The target is a toxin from Pasteurellaceae, possibly a single domain of it.

Target sequence: MYKLSALAHRDFLNILDYTENHFGAAQADSYAASLENTLNTLADSPLIGKKYTDLMGNPIMRFPHQQHMIFYRVRQNDIFVVRILHQQMETKLHITYN

Starting binder sequence: SEEEEARNRRIGAKINRLRDLMADRGSELSPAQKERVRRMLEALGRRGSPDLRSSANRIRRFMKHFASAPDMAEEARERRRR

A model of the two together, with the target as the first chain:
């Protein structure tokens, strides 16, 4: 099971809106399904991502999905998705949640 | 027809406003407010074209994964413990 932070669910909805507006509803549905499948895979096997340290020194995991990078934390019973950012963005930018 | 297109544009605009609400303030909504949004999206999708129904259903499907205010508070406590 996975949970999307406040910023991550905004990222997610914006990605799907962009995809629908530029490539159509069928493509948005396809991308949503593949992204959900990846998030479920990360929830089942959280350690397949690469380890990363955010600017606050907190451990975070990252895993690529097509044109985006998923940033998440491993929790006791789930994963907590912090951001879903386009891969062209600098990964050293401030990653803040809450 | 122009009438059908105008109706679909109005339905689409309402779906877009709800999407923006969820994107901007979804974590601030109570469970009851989220359920109201889910019901509004369902109704709008049922009235709209297949593409509009798909758009509404995508939003509804992922709302269950949005962190709540208690989830965000628990996350902050876990970060502090490390």
């Amino acid at each position: 099971m996975y949970k999307l932070s406040a910023l991550a669910h905004r990222d997610f909805l914006n990605i799907l809106d962009y995809t629908e507006n530029h490539f159509g509803a069928a493509q948005a549905d396809s991308y949503a399904a593949s992204l959900e499948n990846t998030l479920n895979t990360l929830a089942d096997s959280p350690l397949i991502g690469k380890k990363y340290t955010d600017l606050m020194g907190n451990p975070i995991m990252r895993f690529p999905h097509q044109q985006h990078m998923i940033f998440y934390r491993v929790r006791q019973n789930d994963i907590f998705v912090v951001r879903i950012l386009h891969q062209q963005m600098e990964t050293k930018l401030h990653i803040t949640y809450n | 027809s122009e009438e059908e297109e105008a109706r679909n544009r109005r339905i689409g605009a309402k779906i877009n406003r709800l999407r923006d609400l969820m994107a901007d303030r979804g974590s601030e909504l109570s469970p009851a407010q989220k359920e109201r949004v889910r019901r509004m999206l369902e109704a709008l999708g049922r009235r709209g074209s297949p593409d509009l129904r798909s758009s509404a259903n995508r939003i509804r499907r992922f709302m269950k994964h949005f962190a709540s205010a208690p989830d965000m508070a628990e996350e902050a406590r876990e970060r502090r413990r490390r």

All structures and binding outcomes here are computed predictions, not measurements.

## Design 1: Arg79Lys

Arg79, in the binder's fourth helix, rests against target Tyr97, near the like charge of target Arg73. Which direction does binding move with Arg79Lys?

Prediction: Sharply downward. The variant cannot be placed on the target with confidence, and the original contacts do not explain why so mild a swap costs so much. The starting binder remains the incumbent, the best design so far.

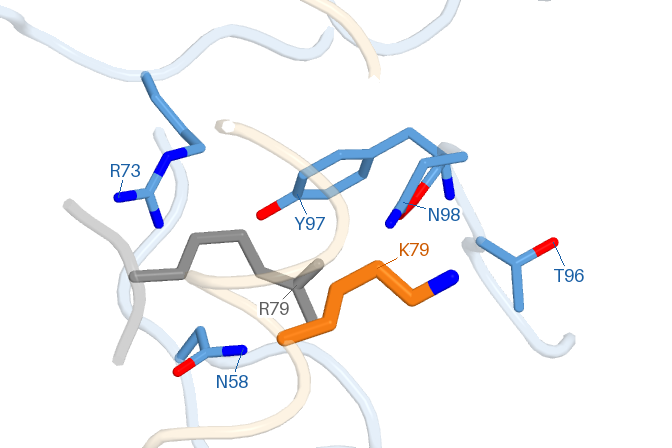
Arg79Lys laid onto the earlier design's pose, with the old side chain gray, the new one orange and target residues, including Arg73 and Tyr97, blue. The close-ups each come from a single predicted structure, whose polar contacts are dashed; the text goes by what most predictions agree on, which may be fewer bonds.

## Design 2: Ser55Arg

Ser55, in the binder's third helix, hydrogen-bonds to target Glu20. Where does Ser55Arg stand relative to the incumbent?

Prediction: Ahead of it. Arg55 lies against Glu20 and forms a salt bridge, so a long, positive side chain probably suits this acidic spot. Elsewhere, binder Arg58 gains contact with target Leu16, while binder Phe66 leaves target Leu4 and Leu13. This design becomes the incumbent.

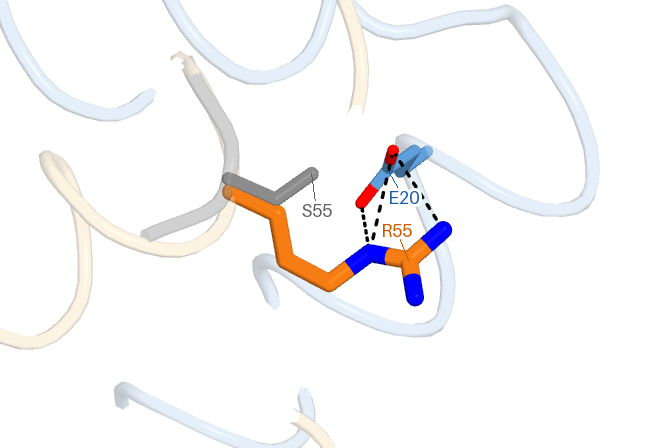
Ser55Arg beside target Glu20.

## Design 3: Ser54Asn

Neighboring binder Ser54 only grazes target Asp29. Does Ser54Asn compromise recognition of the target?

Prediction: Yes, severely, and no reliable pose emerges. Asparagine's larger amide may fit this helical position poorly, though such a light contact does not account for the size of the loss. Ser54 stays.

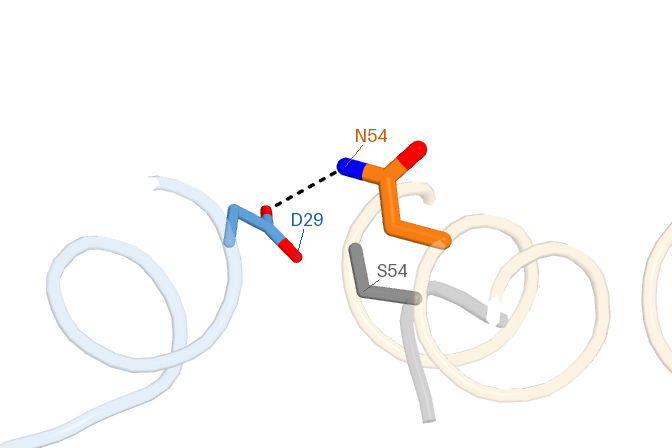
Ser54Asn beside target Asp29.

## Design 4: Asp71Glu

Asp71, in the binder's fourth helix, just reaches target Lys3 and Arg75. Suppose Asp71Glu is introduced. What happens to binding?

Prediction: Probably little change. Glutamate keeps the charge, and its extra methylene lets it rest against Lys3, apparently too small a gain to matter here. The incumbent stands.

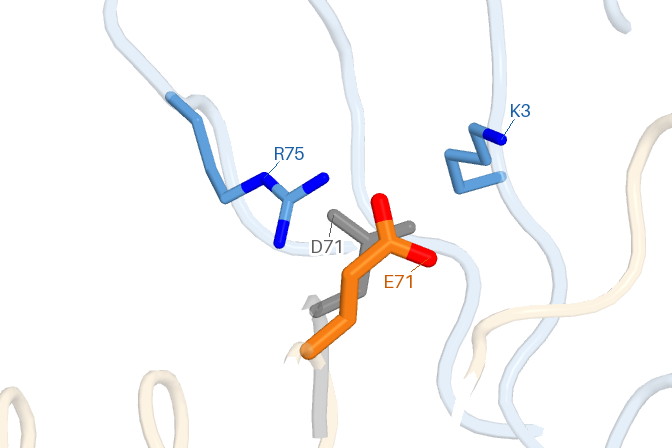
Asp71Glu with target Lys3 and Arg75.

## Design 5: His65Tyr

Binder His65, at the end of the third helix, sits against target strand residues Tyr2 and Leu4. It hydrogen-bonds to the side chain and backbone of Tyr2 and pairs backbones with Leu4. Which way does His65Tyr move binding?

Prediction: Downward. Tyr65 still touches Tyr2 and keeps the backbone pairing, but loses the hydrogen bonds to Tyr2 and the packing against Leu4. The larger ring probably cannot reproduce histidine's polar geometry. His65 stays.

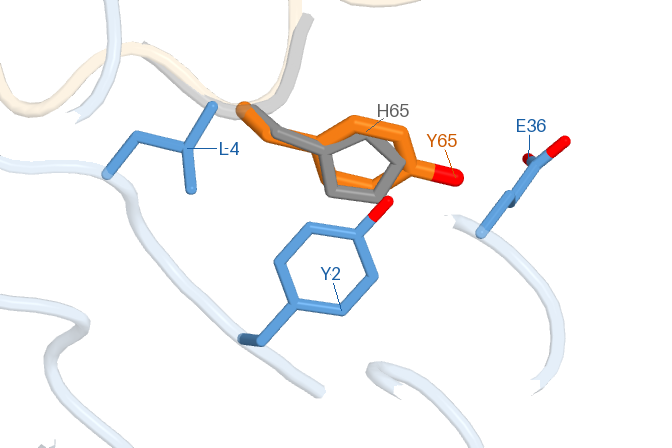
His65Tyr with target Tyr2, Leu4 and Glu36.

## Design 6: Ala67Phe and Asp71Trp

Binder loop residue Ala67 pairs backbones with target Leu4 and touches target Phe80, while binder Asp71 brushes target Lys3 and Arg75. Where does a design with Ala67Phe and Asp71Trp stand?

Prediction: Far behind the incumbent, with no dependable pose. The added aromatic bulk may disrupt the backbone pairing, but neither swap can be blamed separately. Both are dropped.

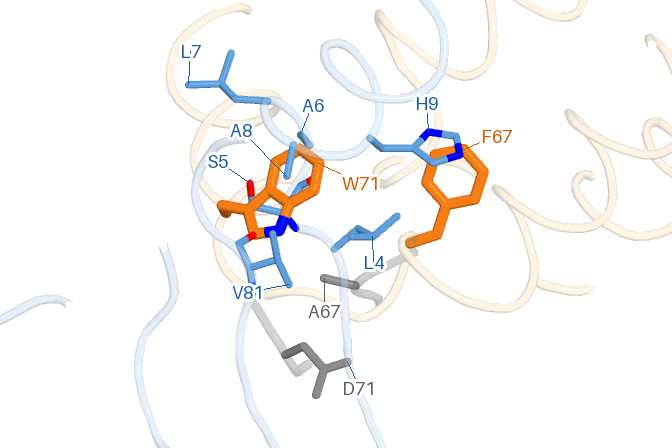
Ala67Phe and Asp71Trp laid onto the earlier design's pose, near target Leu4, Ser5, Ala6 and His9.

## Design 7: Phe66Leu

Phe66, in the same binder loop, leans on target Ala6 and His9. Does Phe66Leu compromise recognition?

Prediction: No, recognition improves greatly. Leu66 keeps only the His9 contact, and binder Arg79 regains contact with target Tyr97. A smaller hydrophobic side chain may let the loop settle more easily, although the contacts alone do not explain so large a gain. Leu66 joins Arg55 in the new incumbent.

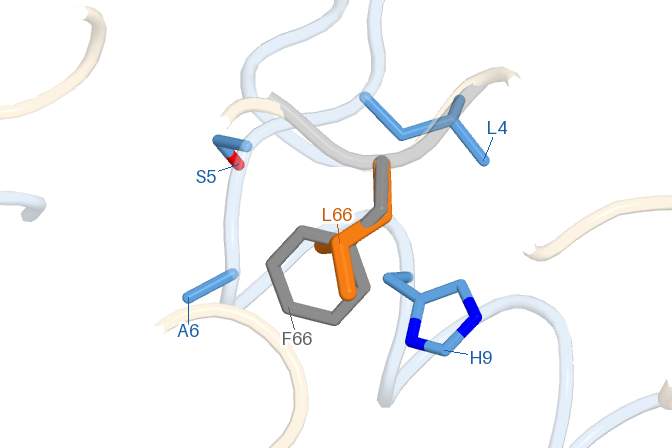
Phe66Leu with target Leu4, Ser5, Ala6 and His9.

## Design 8: Lys64Ala

Lys64, in the binder's third helix, has only a glancing contact with target Lys3. Suppose Lys64Ala is introduced. What happens to binding?

Prediction: Probably very little. Ala64 is just as marginally in touch with Lys3, suggesting that the lysine side chain contributes little to the interface. The swap is not kept.

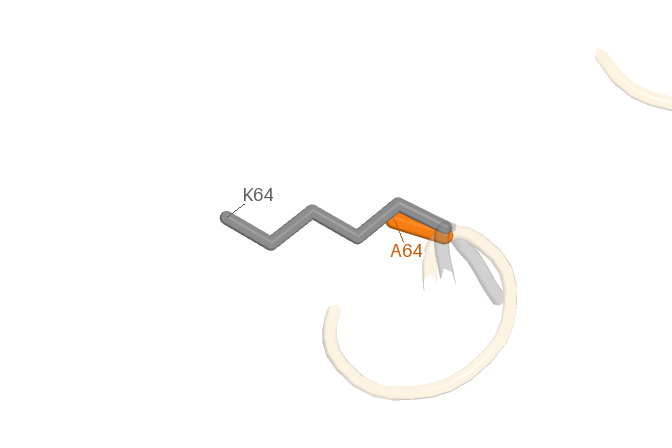
Lys64Ala, with no target residue close enough to be drawn.

## Design 9: Glu75Phe

Glu75, in the binder's fourth helix, forms salt bridges with target Arg73 and Arg75 and touches target Phe80. Which direction does binding move with Glu75Phe?

Prediction: It stays roughly flat. Phe75 lies against target Arg73, Phe80 and Val82, while binder Glu78 takes up a salt bridge with Arg73. Nonpolar packing and the replacement bridge plausibly offset the lost charge pairs. Glu75 stays.

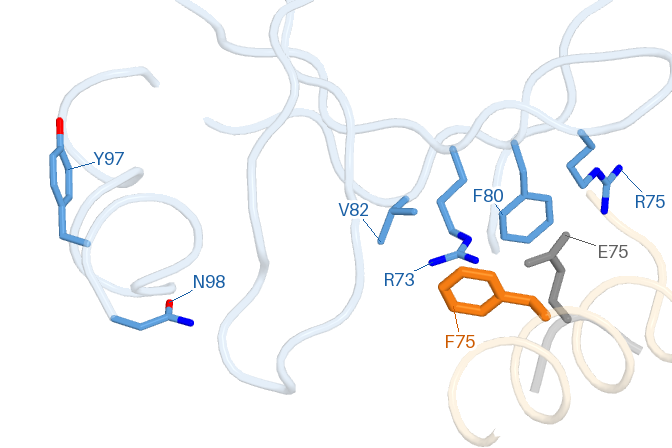
Glu75Phe with target Arg73, Arg75, Phe80 and Val82.

## Design 10: Arg58Met

From the binder's third helix, Arg58 forms salt bridges with target Glu20 and Asp29, hydrogen-bonds to the backbone of target Ala25, and lies along target Leu16 and Ala28. Where does Arg58Met stand against the incumbent?

Prediction: Far behind. Met58 touches target Leu16, Asp29 and Ala32 but makes none of the polar links, and binder Arg55 and Phe62 each lose some packing. This acidic patch probably needs positive charge as well as length. Arg58 stays.

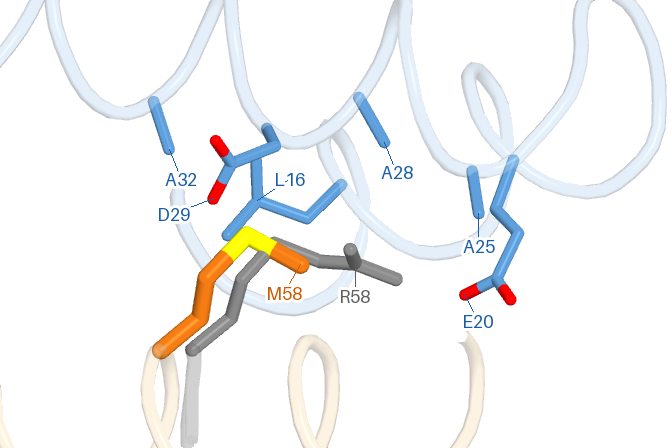
Arg58Met with target Leu16, Glu20, Asp29 and Ala32.

## Design 11: Arg19His

Arg19, in the binder's first helix, touches target Leu13 and forms a salt bridge with target Asp17. Does Arg19His compromise recognition?

Prediction: Yes, recognition weakens. His19 touches both residues and hydrogen-bonds to the Leu13 backbone, while binder Arg55 takes over the bridge to Asp17. Binder Ala23 loses its backbone hydrogen bond to target Arg10, so the rigid ring may unsettle how this helix sits. Arg19 stays.

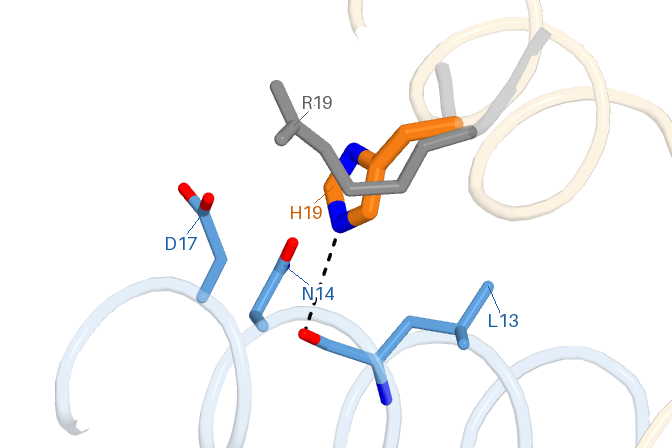
Arg19His with target Leu13, Asn14 and Asp17.

## Design 12: Arg79Met

In the incumbent, binder Arg79 rests on target Tyr97. Suppose Arg79Met is introduced. What becomes of binding?

Prediction: It probably changes little. Met79 settles against target Arg73 instead. Positive charge seems dispensable here, which leaves the poor result with lysine unexplained. The incumbent stands.

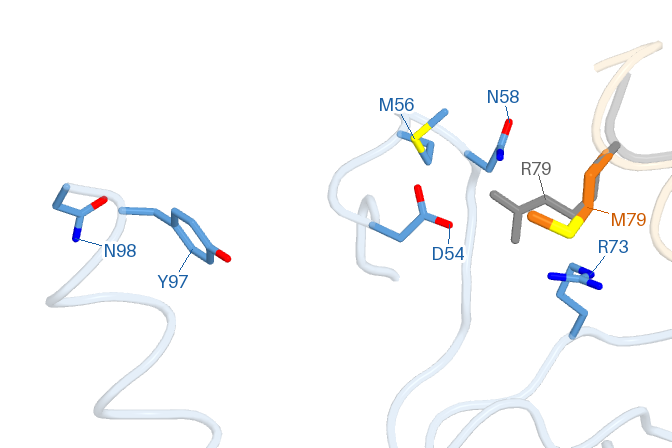
Arg79Met with target Asn58, Arg73 and Tyr97.

## Design 13: Ala23Thr and Leu66Phe

Ala23, in the binder's first helix, touches target Arg10 and makes a backbone hydrogen bond to it. Binder Leu66 meets target His9. Which way does binding move with Ala23Thr and Leu66Phe together?

Prediction: Steeply downward. Both positions keep these contacts, though binder Arg19 leaves target Leu13. Restoring Phe66 undoes Design 7 and could explain the fall, while the effect of Thr23 alone is unknown. Neither swap is kept.

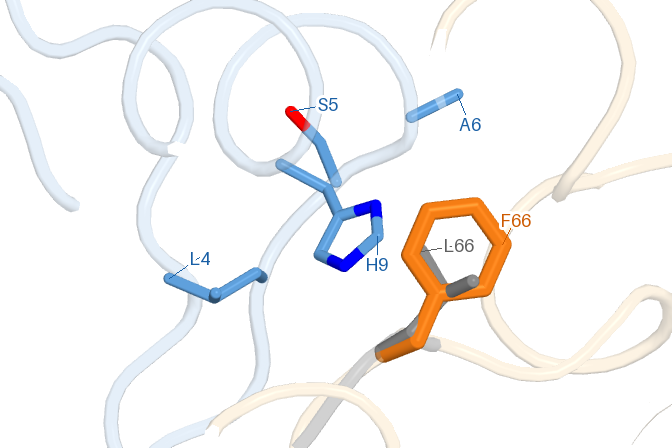
Leu66Phe with target Leu4, Ser5, Ala6 and His9.

## Design 14: Phe62Val and Asp71Glu

Phe62, in the binder's third helix, contacts target Phe12, Ala32 and Glu36. Binder Asp71 now has a salt bridge with target Arg75. Where does a design with Phe62Val and Asp71Glu stand?

Prediction: Ahead of the incumbent. Val62 nestles against target Phe12 and Leu13, and binder Ile59 also reaches Leu13. Glu71 bridges to target Lys3 and Arg75, despite the nearby negative charge of target Asp78. Snugger hydrophobic packing and added charge pairing may both help. Asp71Glu alone is neutral in Design 4, which hints at a role for valine, but that background differs. Both swaps enter the new incumbent.

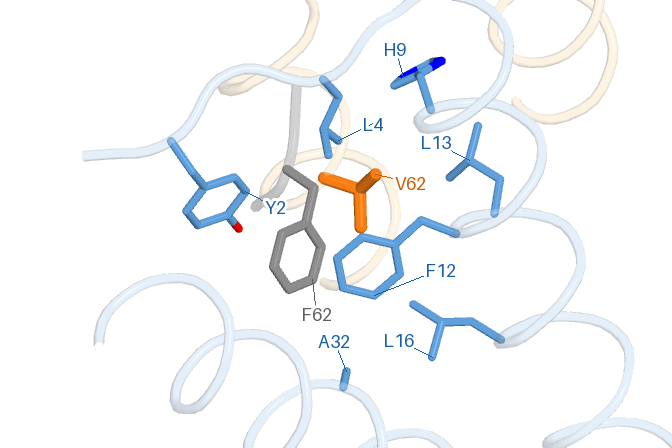
Phe62Val with target Phe12, Leu13, Leu16 and Ala32.

## Design 15: Arg19Tyr and Arg58Phe

Binder Arg19 pairs with target Asp17, and binder Arg58 with target Glu20 and Asp29. Do Arg19Tyr and Arg58Phe together compromise recognition?

Prediction: Yes, badly. Tyr19 hydrogen-bonds to target Asn14 and the target Leu13 backbone, and Phe58 lies against target Phe12, Leu13, Leu16 and Ala32. Both positions lose their salt bridges, though binder Arg55 picks up Asp17. Losing the charge at position 58 is a plausible cause given Design 10, but these swaps are not tested separately. Both are dropped.

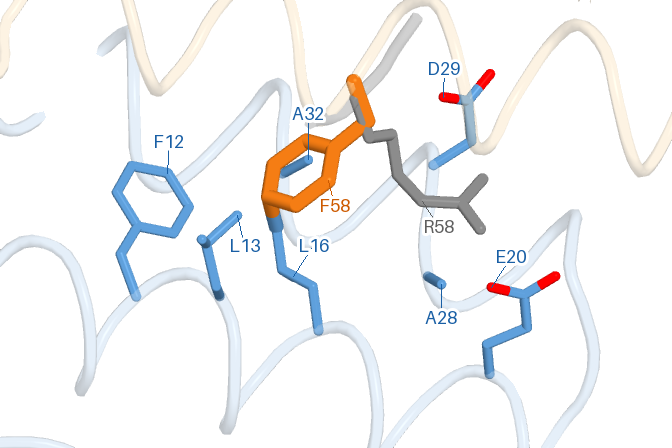
Arg58Phe with target Phe12, Leu16, Glu20 and Asp29.

## Design 16: Ser27Val

Ser27, in the binder's first helix, skims target Ala6. Suppose Ser27Val is introduced. What happens to binding?

Prediction: Probably little change. Val27 makes fuller contact with Ala6, but this small patch likely buries too little surface to matter. Ser27 stays.

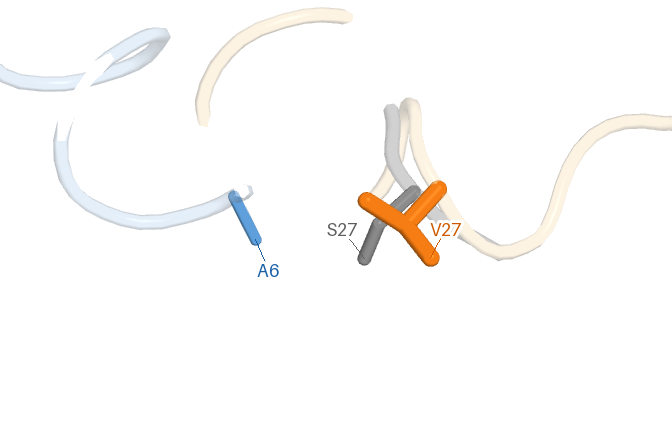
Ser27Val beside target Ala6.

## Design 17: Arg19Leu

Binder Arg19 still lies against target Asp17 in a salt bridge. Which direction does binding move with Arg19Leu?

Prediction: It holds about steady. Leu19 gives up the bridge but contacts target Leu13 and Asp17, and binder Ser27 settles against target Ala6. Aliphatic packing can apparently stand in for the charge pair. The incumbent is unchanged.

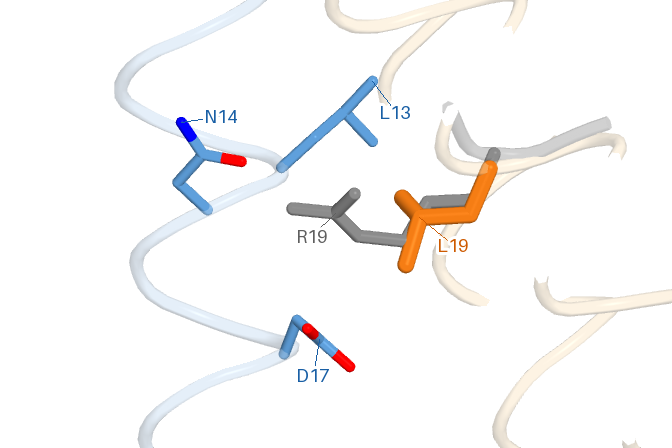
Arg19Leu with target Leu13, Asn14 and Asp17.

## Design 18: Val62Thr

Binder Val62 sits against target Phe12 and Leu13. Where does Val62Thr stand relative to the incumbent?

Prediction: About level. Thr62 keeps both contacts and adds a hydrogen bond to target His9, while binder Met22 loses its backbone bond to that histidine. A similar branched shape and an exchange of hydrogen bonds probably explain the tie. Val62 stays.

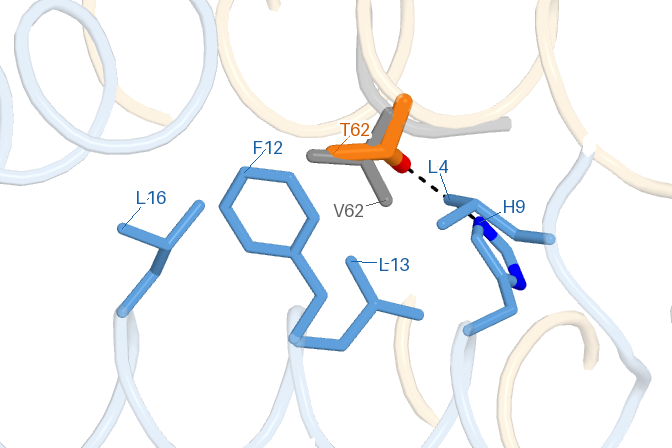
Val62Thr with target His9, Phe12 and Leu13.

## The final incumbent

Design 14 is the best overall. It carries Ser55Arg, Phe62Val, Phe66Leu and Asp71Glu, and its predicted binding is far better than that of the start.

Final binder sequence: SEEEEARNRRIGAKINRLRDLMADRGSELSPAQKERVRRMLEALGRRGSPDLRSRANRIRRVMKHLASAPEMAEEARERRRR

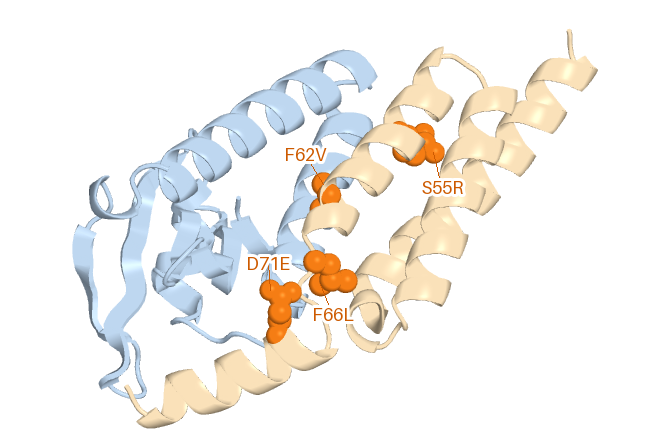
The whole final complex, with the target pale blue, the binder pale orange and side chains that differ from the start as orange spheres.

## What this target wants

Along the target's helices, the predictions favor arginines at binder positions 55 and 58, facing the acidic patch of target Glu20 and Asp29, with a small serine at binder position 54. Beside them, a compact branched residue at position 62, valine or threonine, suits target Phe12 and Leu13.

Near the target's first strand, they favor binder His65 for its hydrogen bonds to target Tyr2, and leucine at binder position 66 against target His9. The backbones of binder His65 and Ala67 pair with target Leu4. Binder Glu71 complements target Lys3 and Arg75, though it shows no benefit alone.

Binder positions 27, 64 and 75 tolerate the swaps tried. Position 19 accepts arginine or leucine, and position 79 arginine or methionine. In the binder, the predictions argue against an uncharged residue at 58, asparagine at 54, tyrosine at 65, phenylalanine at 66, histidine at 19, lysine at 79, and large aromatics at 67 and 71 together.